# Design review: a nanobody against GrpE

The target is protein GrpE from Streptomyces thermolilacinus: MVAVAAALGERTRDLQRLKAEYDNYRGRVHRDRLAVREIAVANVLARLLPVLDAVAEAGRNGELTGGFLRVARQLEDELAALGLAAFGAPGEPFDPRVHEAVAYRVSDGVERPVCAEVVRPGYRVGGQLLRPADVVVTGPPAAR

The starting nanobody is: EVQLVESGGGLVQAGGSLRLSCVASGINLGSSSNAWYRQPPGNERDWVATIASTKTYYADSVKGRFTVSRDNAKNTLYLQMNSLEPEDTATYYCWDVQYRIWGQGTLVTVSS

The predicted pose of the binder on its target:
Amino acid sequence: MVAVAAALGERTRDLQRLKAEYDNYRGRVHRDRLAVREIAVANVLARLLPVLDAVAEAGRNGELTGGFLRVARQLEDELAALGLAAFGAPGEPFDPRVHEAVAYRVSDGVERPVCAEVVRPGYRVGGQLLRPADVVVTGPPAAR
Amino acid sequence: EVQLVESGGGLVQAGGSLRLSCVASGINLGSSSNAWYRQPPGNERDWVATIASTKTYYADSVKGRFTVSRDNAKNTLYLQMNSLEPEDTATYYCWDVQYRIWGQGTLVTVSS
Repeated sequence: MVAVAAALGERTRDLQRLKAEYDNYRGRVHRDRLAVREIAVANVLARLLPVLDAVAEAGRNGELTGGFLRVARQLEDELAALGLAAFGAPGEPFDPRVHEAVAYRVSDGVERPVCAEVVRPGYRVGGQLLRPADVVVTGPPAAR
Repeated sequence: EVQLVESGGGLVQAGGSLRLSCVASGINLGSSSNAWYRQPPGNERDWVATIASTKTYYADSVKGRFTVSRDNAKNTLYLQMNSLEPEDTATYYCWDVQYRIWGQGTLVTVSS
């Protein structure tokens, strides 16, 4: 009884230690998989951006209706679930790390460069920039 | 159909408050950046406020009085407008960066 109980206690502690080690390993593998997955997802999504641009253009032209609209909605829902997000909005401070200025307008009423118009959205997935937003910048004189 | 529908406008006295709503269909607001614009009577559409994933931005004329927010579960963009002034009288529009579309607008009238 005592010898059996002591052996059972020792085996129980061994199993608890092994589980903790396994859980730690599982946590590390999970984090590594997420990082690799993010890079792979970003590369695939970057190749799809022209398709999304075409869908948005179709929407503006009144061509996104019926079955095409349903497909586009489902596509965008799935891409959003993967973490794809459009960005680049009017009023944002101009940031050359994420915005590409396709035109610059001078204004005396603006102290710092701001995004006045969005010509084409930028995209990111998680922390990855897939492409910058194409913007028209309004800023002070002297082309700064 | 990709659509933005604004609501919550109305007549309010100076110093009052209103909360505007913009319900989106056909897109997820949480995957996009969104903005509020306004068009005063007889004038051009002016930028008011923007919400991006982690940041908000405001025009100088509304800083400290207006707050933009988003409820992703309801797919709804909000604009809380406090300390309203007659100069805030305008039709307010919701904007989505991905489709670069507007809603139909909701009229806010601030009486002195």

The site spans helices, strands and loops. On the helical side, binder Tyr99 lies against target Ala56, Leu64 and Glu76. Binder Val97 covers target Ala86 to Gly88, while binder Tyr37, Trp47 and Trp95 gather around target Pro90. Numbering runs sequentially along each chain, without an antibody scheme.

All structures and binding outcomes here are computed predictions, with no affinity measurements behind them. Each step modifies the parent sequence, meaning the best design so far.

## Tyrosine 99 to arginine

Changing tyrosine 99 to arginine in CDR3 makes predicted binding weaker. Besides packing against the target, the tyrosine hydrogen-bonds to its Glu76. Arginine could in principle pair with that acid, but the variant cannot be placed reliably, so its contacts are unknown.

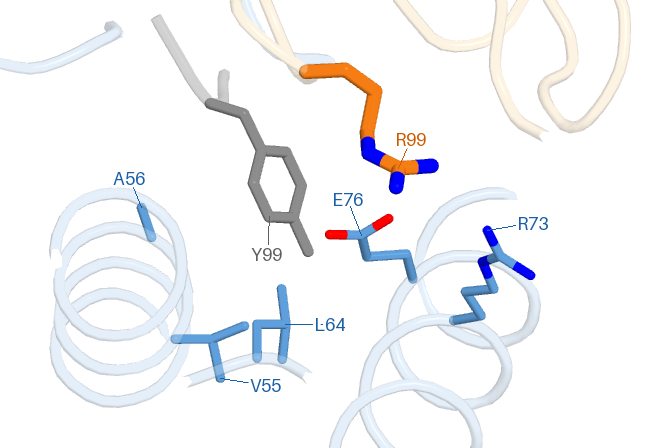
Tyrosine 99 to arginine, with the old side chain gray, the new one orange, and target residues including Ala56, Leu64 and Glu76 blue. In every panel, a dashed line is a polar contact in that particular model; the text follows the consensus of the predictions, so the two can differ.

## Glycine 26 to tryptophan and valine 97 to asparagine

Together, glycine 26 to tryptophan in CDR1 and valine 97 to asparagine in CDR3 give a poorer predicted binder. The glycine only grazes target Arg73, whereas the valine rests on target Ala86, Phe87 and Gly88. Added bulk or lost hydrophobic packing could be responsible, but no dependable structure emerges and neither substitution is isolated.

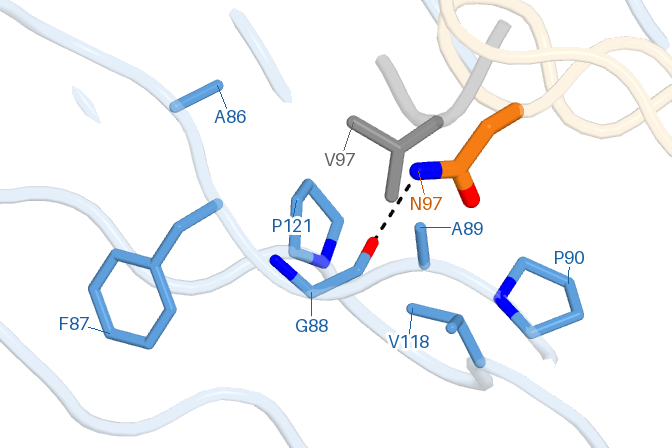
Valine 97 to asparagine, beside target Ala86, Phe87 and Gly88.

## Tyrosine 99 to phenylalanine

The substitution of tyrosine 99 to phenylalanine is disfavored by the calculation. It keeps the ring but removes the hydroxyl that bonds to target Glu76. That bond may matter in this parent sequence, although the variant's placement is too uncertain to confirm it.

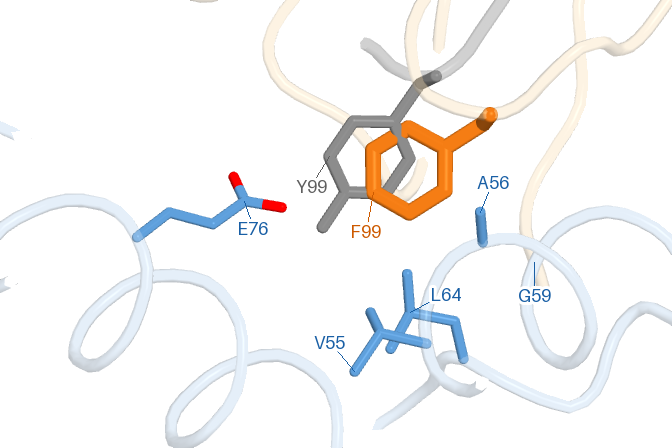
Tyrosine 99 to phenylalanine, among target Ala56, Leu64 and Glu76.

## Alanine 52 to aspartate

With alanine 52 to aspartate in CDR2, predicted binding is much stronger. The alanine scarcely reaches target Glu92, and the aspartate puts a negative charge near that same acid. Such a pairing would normally repel, so the contacts do not explain the gain. Asp52 joins the parent sequence.

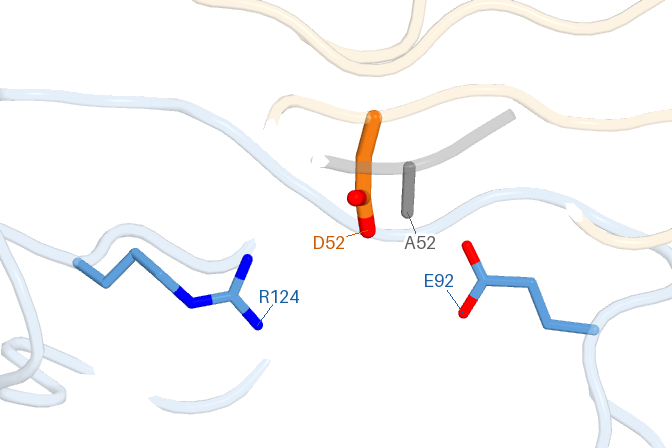
Alanine 52 to aspartate, near target Glu92 and Arg124.

## Tyrosine 99 to asparagine

Taking tyrosine 99 to asparagine makes the modelled interaction much weaker. In this parent sequence, the tyrosine touches target Val55, Ala56, Gly59 and Leu64, bonds to Glu76, and reaches Arg60 through a backbone hydrogen bond. The variant has no trustworthy placement; a short polar amide probably cannot fill the ring's space.

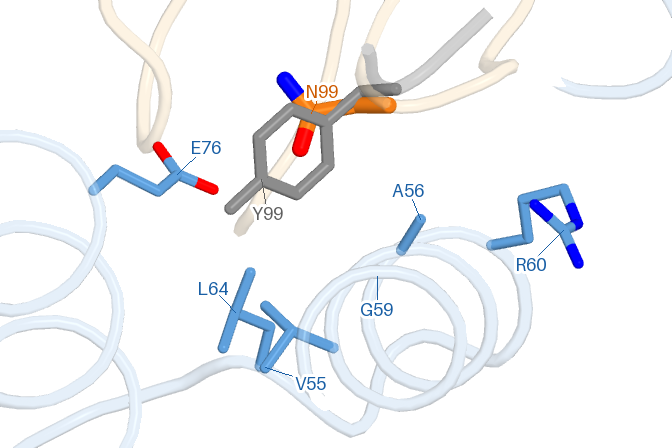
Tyrosine 99 to asparagine, with target Val55, Ala56, Arg60, Leu64 and Glu76.

## Serine 31 to leucine

A nanobody carrying serine 31 to leucine in CDR1 is predicted to bind more tightly. Both residues form a backbone-to-backbone hydrogen bond with target Ala86, but leucine also nestles against target Glu76, Leu79, Ala80 and Leu84. Covering this largely hydrophobic patch is a likely source of the gain. Elsewhere, binder Asp52 acquires a salt bridge to target Arg124, which may also help. Leu31 is carried forward.

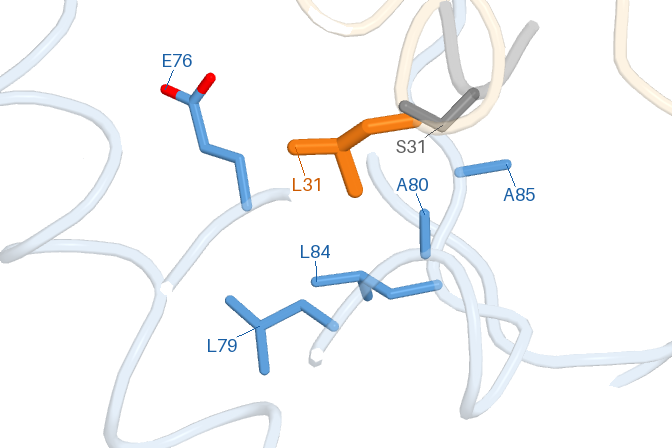
Serine 31 to leucine, beside target Glu76, Leu79, Ala80 and Leu84.

## Asparagine 28 to glutamate

Switching asparagine 28 to glutamate in CDR1 weakens predicted binding. A hydrogen bond to target Asp77 gives way to two neighboring negative charges, a plausible penalty. Binder Leu31 also loses touch with target Leu79, and the parent sequence keeps Asn28.

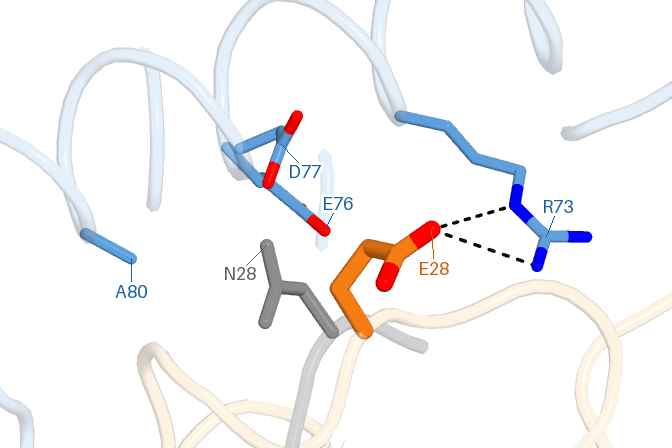
Asparagine 28 to glutamate, near target Arg73, Glu76 and Asp77.

## Tyrosine 99 to methionine

The tyrosine 99 to methionine variant is predicted to bind more weakly. The backbone bond to target Arg60 survives, but the ring's broad packing shrinks to target Ala56 alone. Binder positions 98 and 99 both lose their hydrogen bonds to target Glu76. A flexible hydrophobic chain seems an inadequate stand-in for the ring.

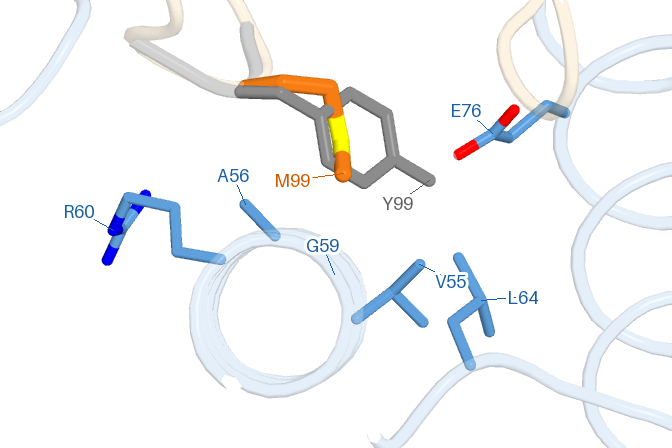
Tyrosine 99 to methionine, among target Ala56, Arg60, Leu64 and Glu76.

## Valine 97 to histidine

Changing valine 97 to histidine produces a far poorer predicted binder. Valine lies along target Ala86 to Ala89; histidine instead leans on target Val118 and bonds to its backbone. Binder Leu31 also loses target Leu79 and Ala80, suggesting that the larger, more polar side chain disturbs the fit beyond its own position.

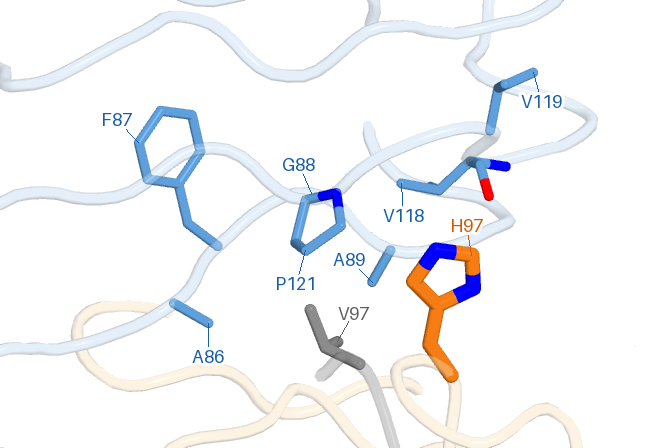
Valine 97 to histidine, with target Ala86, Phe87, Ala89 and Val118.

## Serine 33 to alanine and serine 53 to glycine

Combining serine 33 to alanine in CDR1 with serine 53 to glycine in CDR2 makes the modelled interaction stronger. Binder Ala33 keeps the backbone pairing with target Ala86 but gives up the serine's additional hydrogen bond. Binder position 53 goes from brushing target Ala85 to having no consistent contact.

Binder Ala35 and Trp47 gain packing against target Pro90, and binder Thr50 against target Ala89, while some contacts with target Glu92 disappear. Smaller side chains may let this face settle differently, though neither substitution can be credited alone. Both enter the parent sequence.

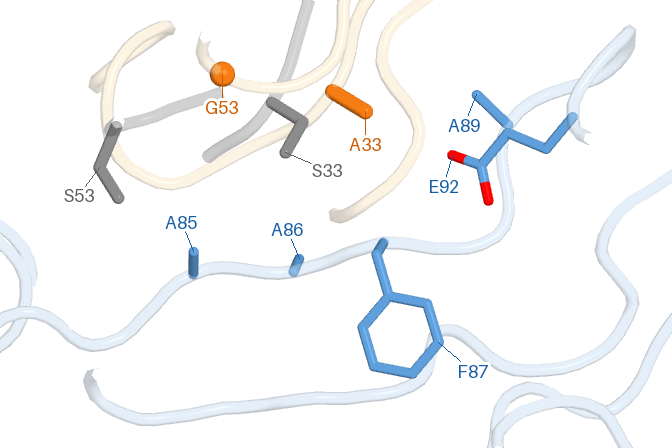
Serine 33 to alanine and serine 53 to glycine, near target Ala85, Ala86, Phe87 and Glu92.

## Aspartate 52 to glutamate

Lengthening aspartate 52 to glutamate leaves predicted binding about the same. Either acid forms a salt bridge with target Arg124 while sitting near target Glu92. Glutamate adds packing against target Phe87, but binder Val97 loses its own contact there, so the changes may cancel. Asp52 stays.

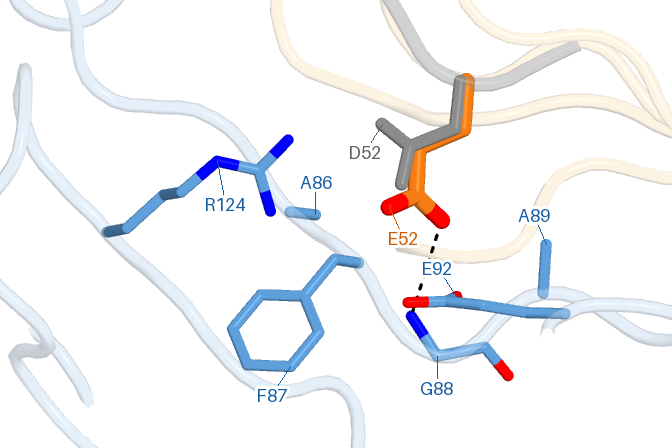
Aspartate 52 to glutamate, with target Phe87, Glu92 and Arg124.

## Glycine 26 to proline

Glycine 26 to proline is neither favored nor disfavored by the calculation. Where glycine merely skims target Leu69 and Arg73, proline rests on the former and makes a backbone hydrogen bond to the latter. These added contacts bring no evident benefit, and the parent sequence is unchanged.

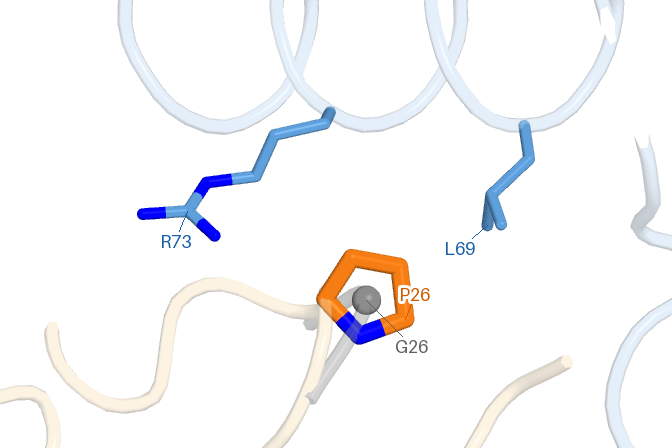
Glycine 26 to proline, beside target Leu69 and Arg73.

## Leucine 31 to isoleucine and alanine 33 to leucine

When leucine 31 to isoleucine accompanies alanine 33 to leucine, predicted binding is much weaker. Locally little is lost: binder Ile31 keeps the same partners, and binder Leu33 adds contact with target Phe87. However, binder Ala35, Trp47 and Thr50 lose interactions with target Pro90 as binder Tyr37 and Trp95 gain them. Extra bulk at 33 or altered branching at 31 may shift the interface, but their effects cannot be separated.

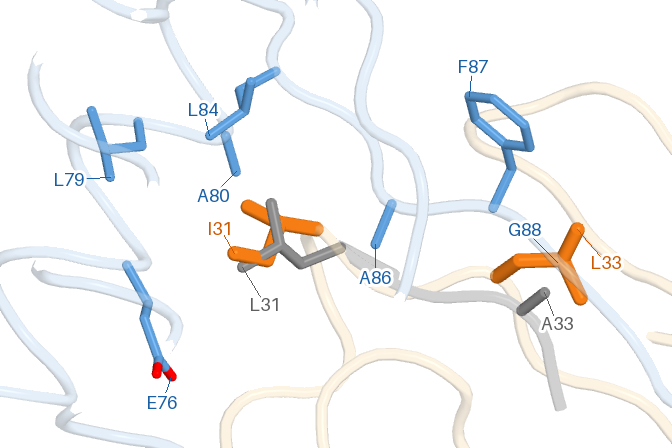
Leucine 31 to isoleucine and alanine 33 to leucine, with target Ala80, Leu84, Ala86 and Phe87.

## Tyrosine 99 to phenylalanine, revisited

On the current parent sequence, tyrosine 99 to phenylalanine leaves the modelled interaction essentially unchanged. The ring keeps all its packing partners and the backbone still bonds to target Arg60, while the hydrogen bond to target Glu76 goes. Since this substitution is disfavored in the starting design, the hydroxyl's value appears to depend on the surrounding interface. Tyr99 is retained.

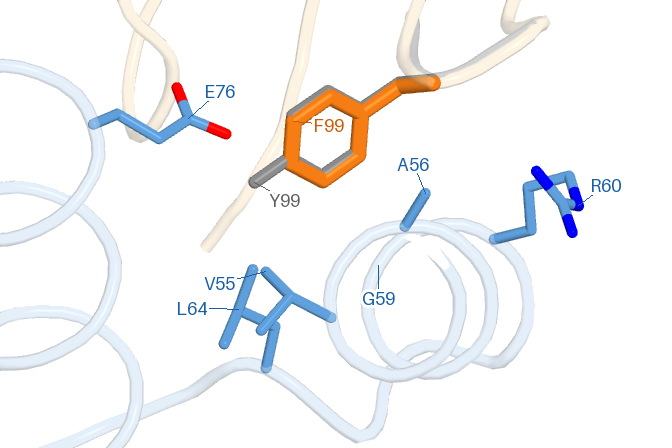
Tyrosine 99 to phenylalanine, among target Val55, Ala56, Arg60, Leu64 and Glu76.

## Arginine 100 to isoleucine

Converting arginine 100 to isoleucine in CDR3 gives a comparable predicted binder. Arginine touches target Arg60, Val118 and Val119 and bonds to the Val119 backbone; isoleucine contacts only Val118. Relief of charge repulsion with target Arg60 may offset those losses. The substitution is not adopted.

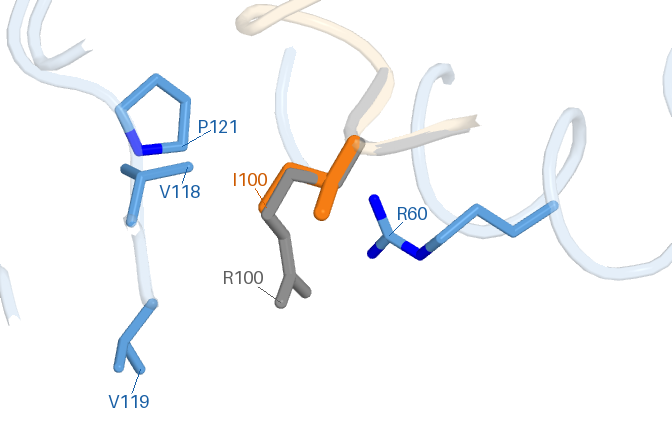
Arginine 100 to isoleucine, near target Arg60, Val118 and Val119.

## The resulting design and what the target favors

The best design overall is: EVQLVESGGGLVQAGGSLRLSCVASGINLGLSANAWYRQPPGNERDWVATIDGTKTYYADSVKGRFTVSRDNAKNTLYLQMNSLEPEDTATYYCWDVQYRIWGQGTLVTVSS

It carries serine 31 to leucine, serine 33 to alanine, alanine 52 to aspartate and serine 53 to glycine. It is predicted to bind far more tightly than the starting nanobody, with a confidently modelled interface.

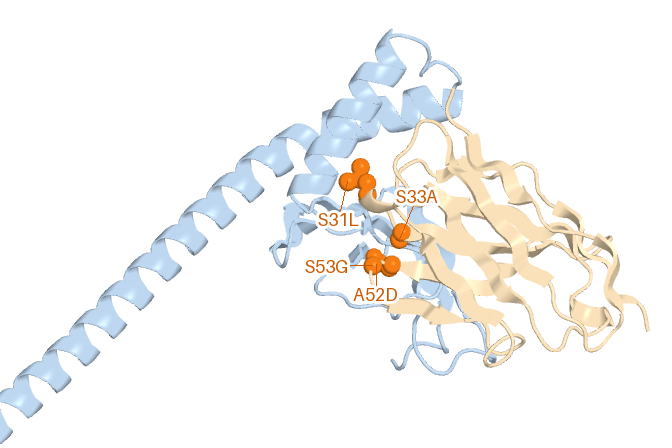
The whole final complex, with the target pale blue, the binder pale orange, and side chains that differ from the start as orange spheres.

The predictions favor an aromatic ring at binder position 99, against target Val55, Ala56, Gly59 and Leu64. Tyrosine is the safer choice, with phenylalanine matching it only in the later background. They also favor leucine at 31 over target Ala80 and Leu84, compact hydrophobic valine at 97 beside target Phe87, and either acid at 52 within reach of target Arg124. Small residues at 33 and 53 are favored as a pair, alongside packing around target Pro90 and backbone bonds to target Ala86.

The calculations argue against arginine, asparagine or methionine at binder position 99, histidine at 97, glutamate at 28 beside target Asp77, and the binder pairs Ile31 with Leu33 and Trp26 with Asn97. Proline at 26 and isoleucine at 100 are tolerated without predicted gain.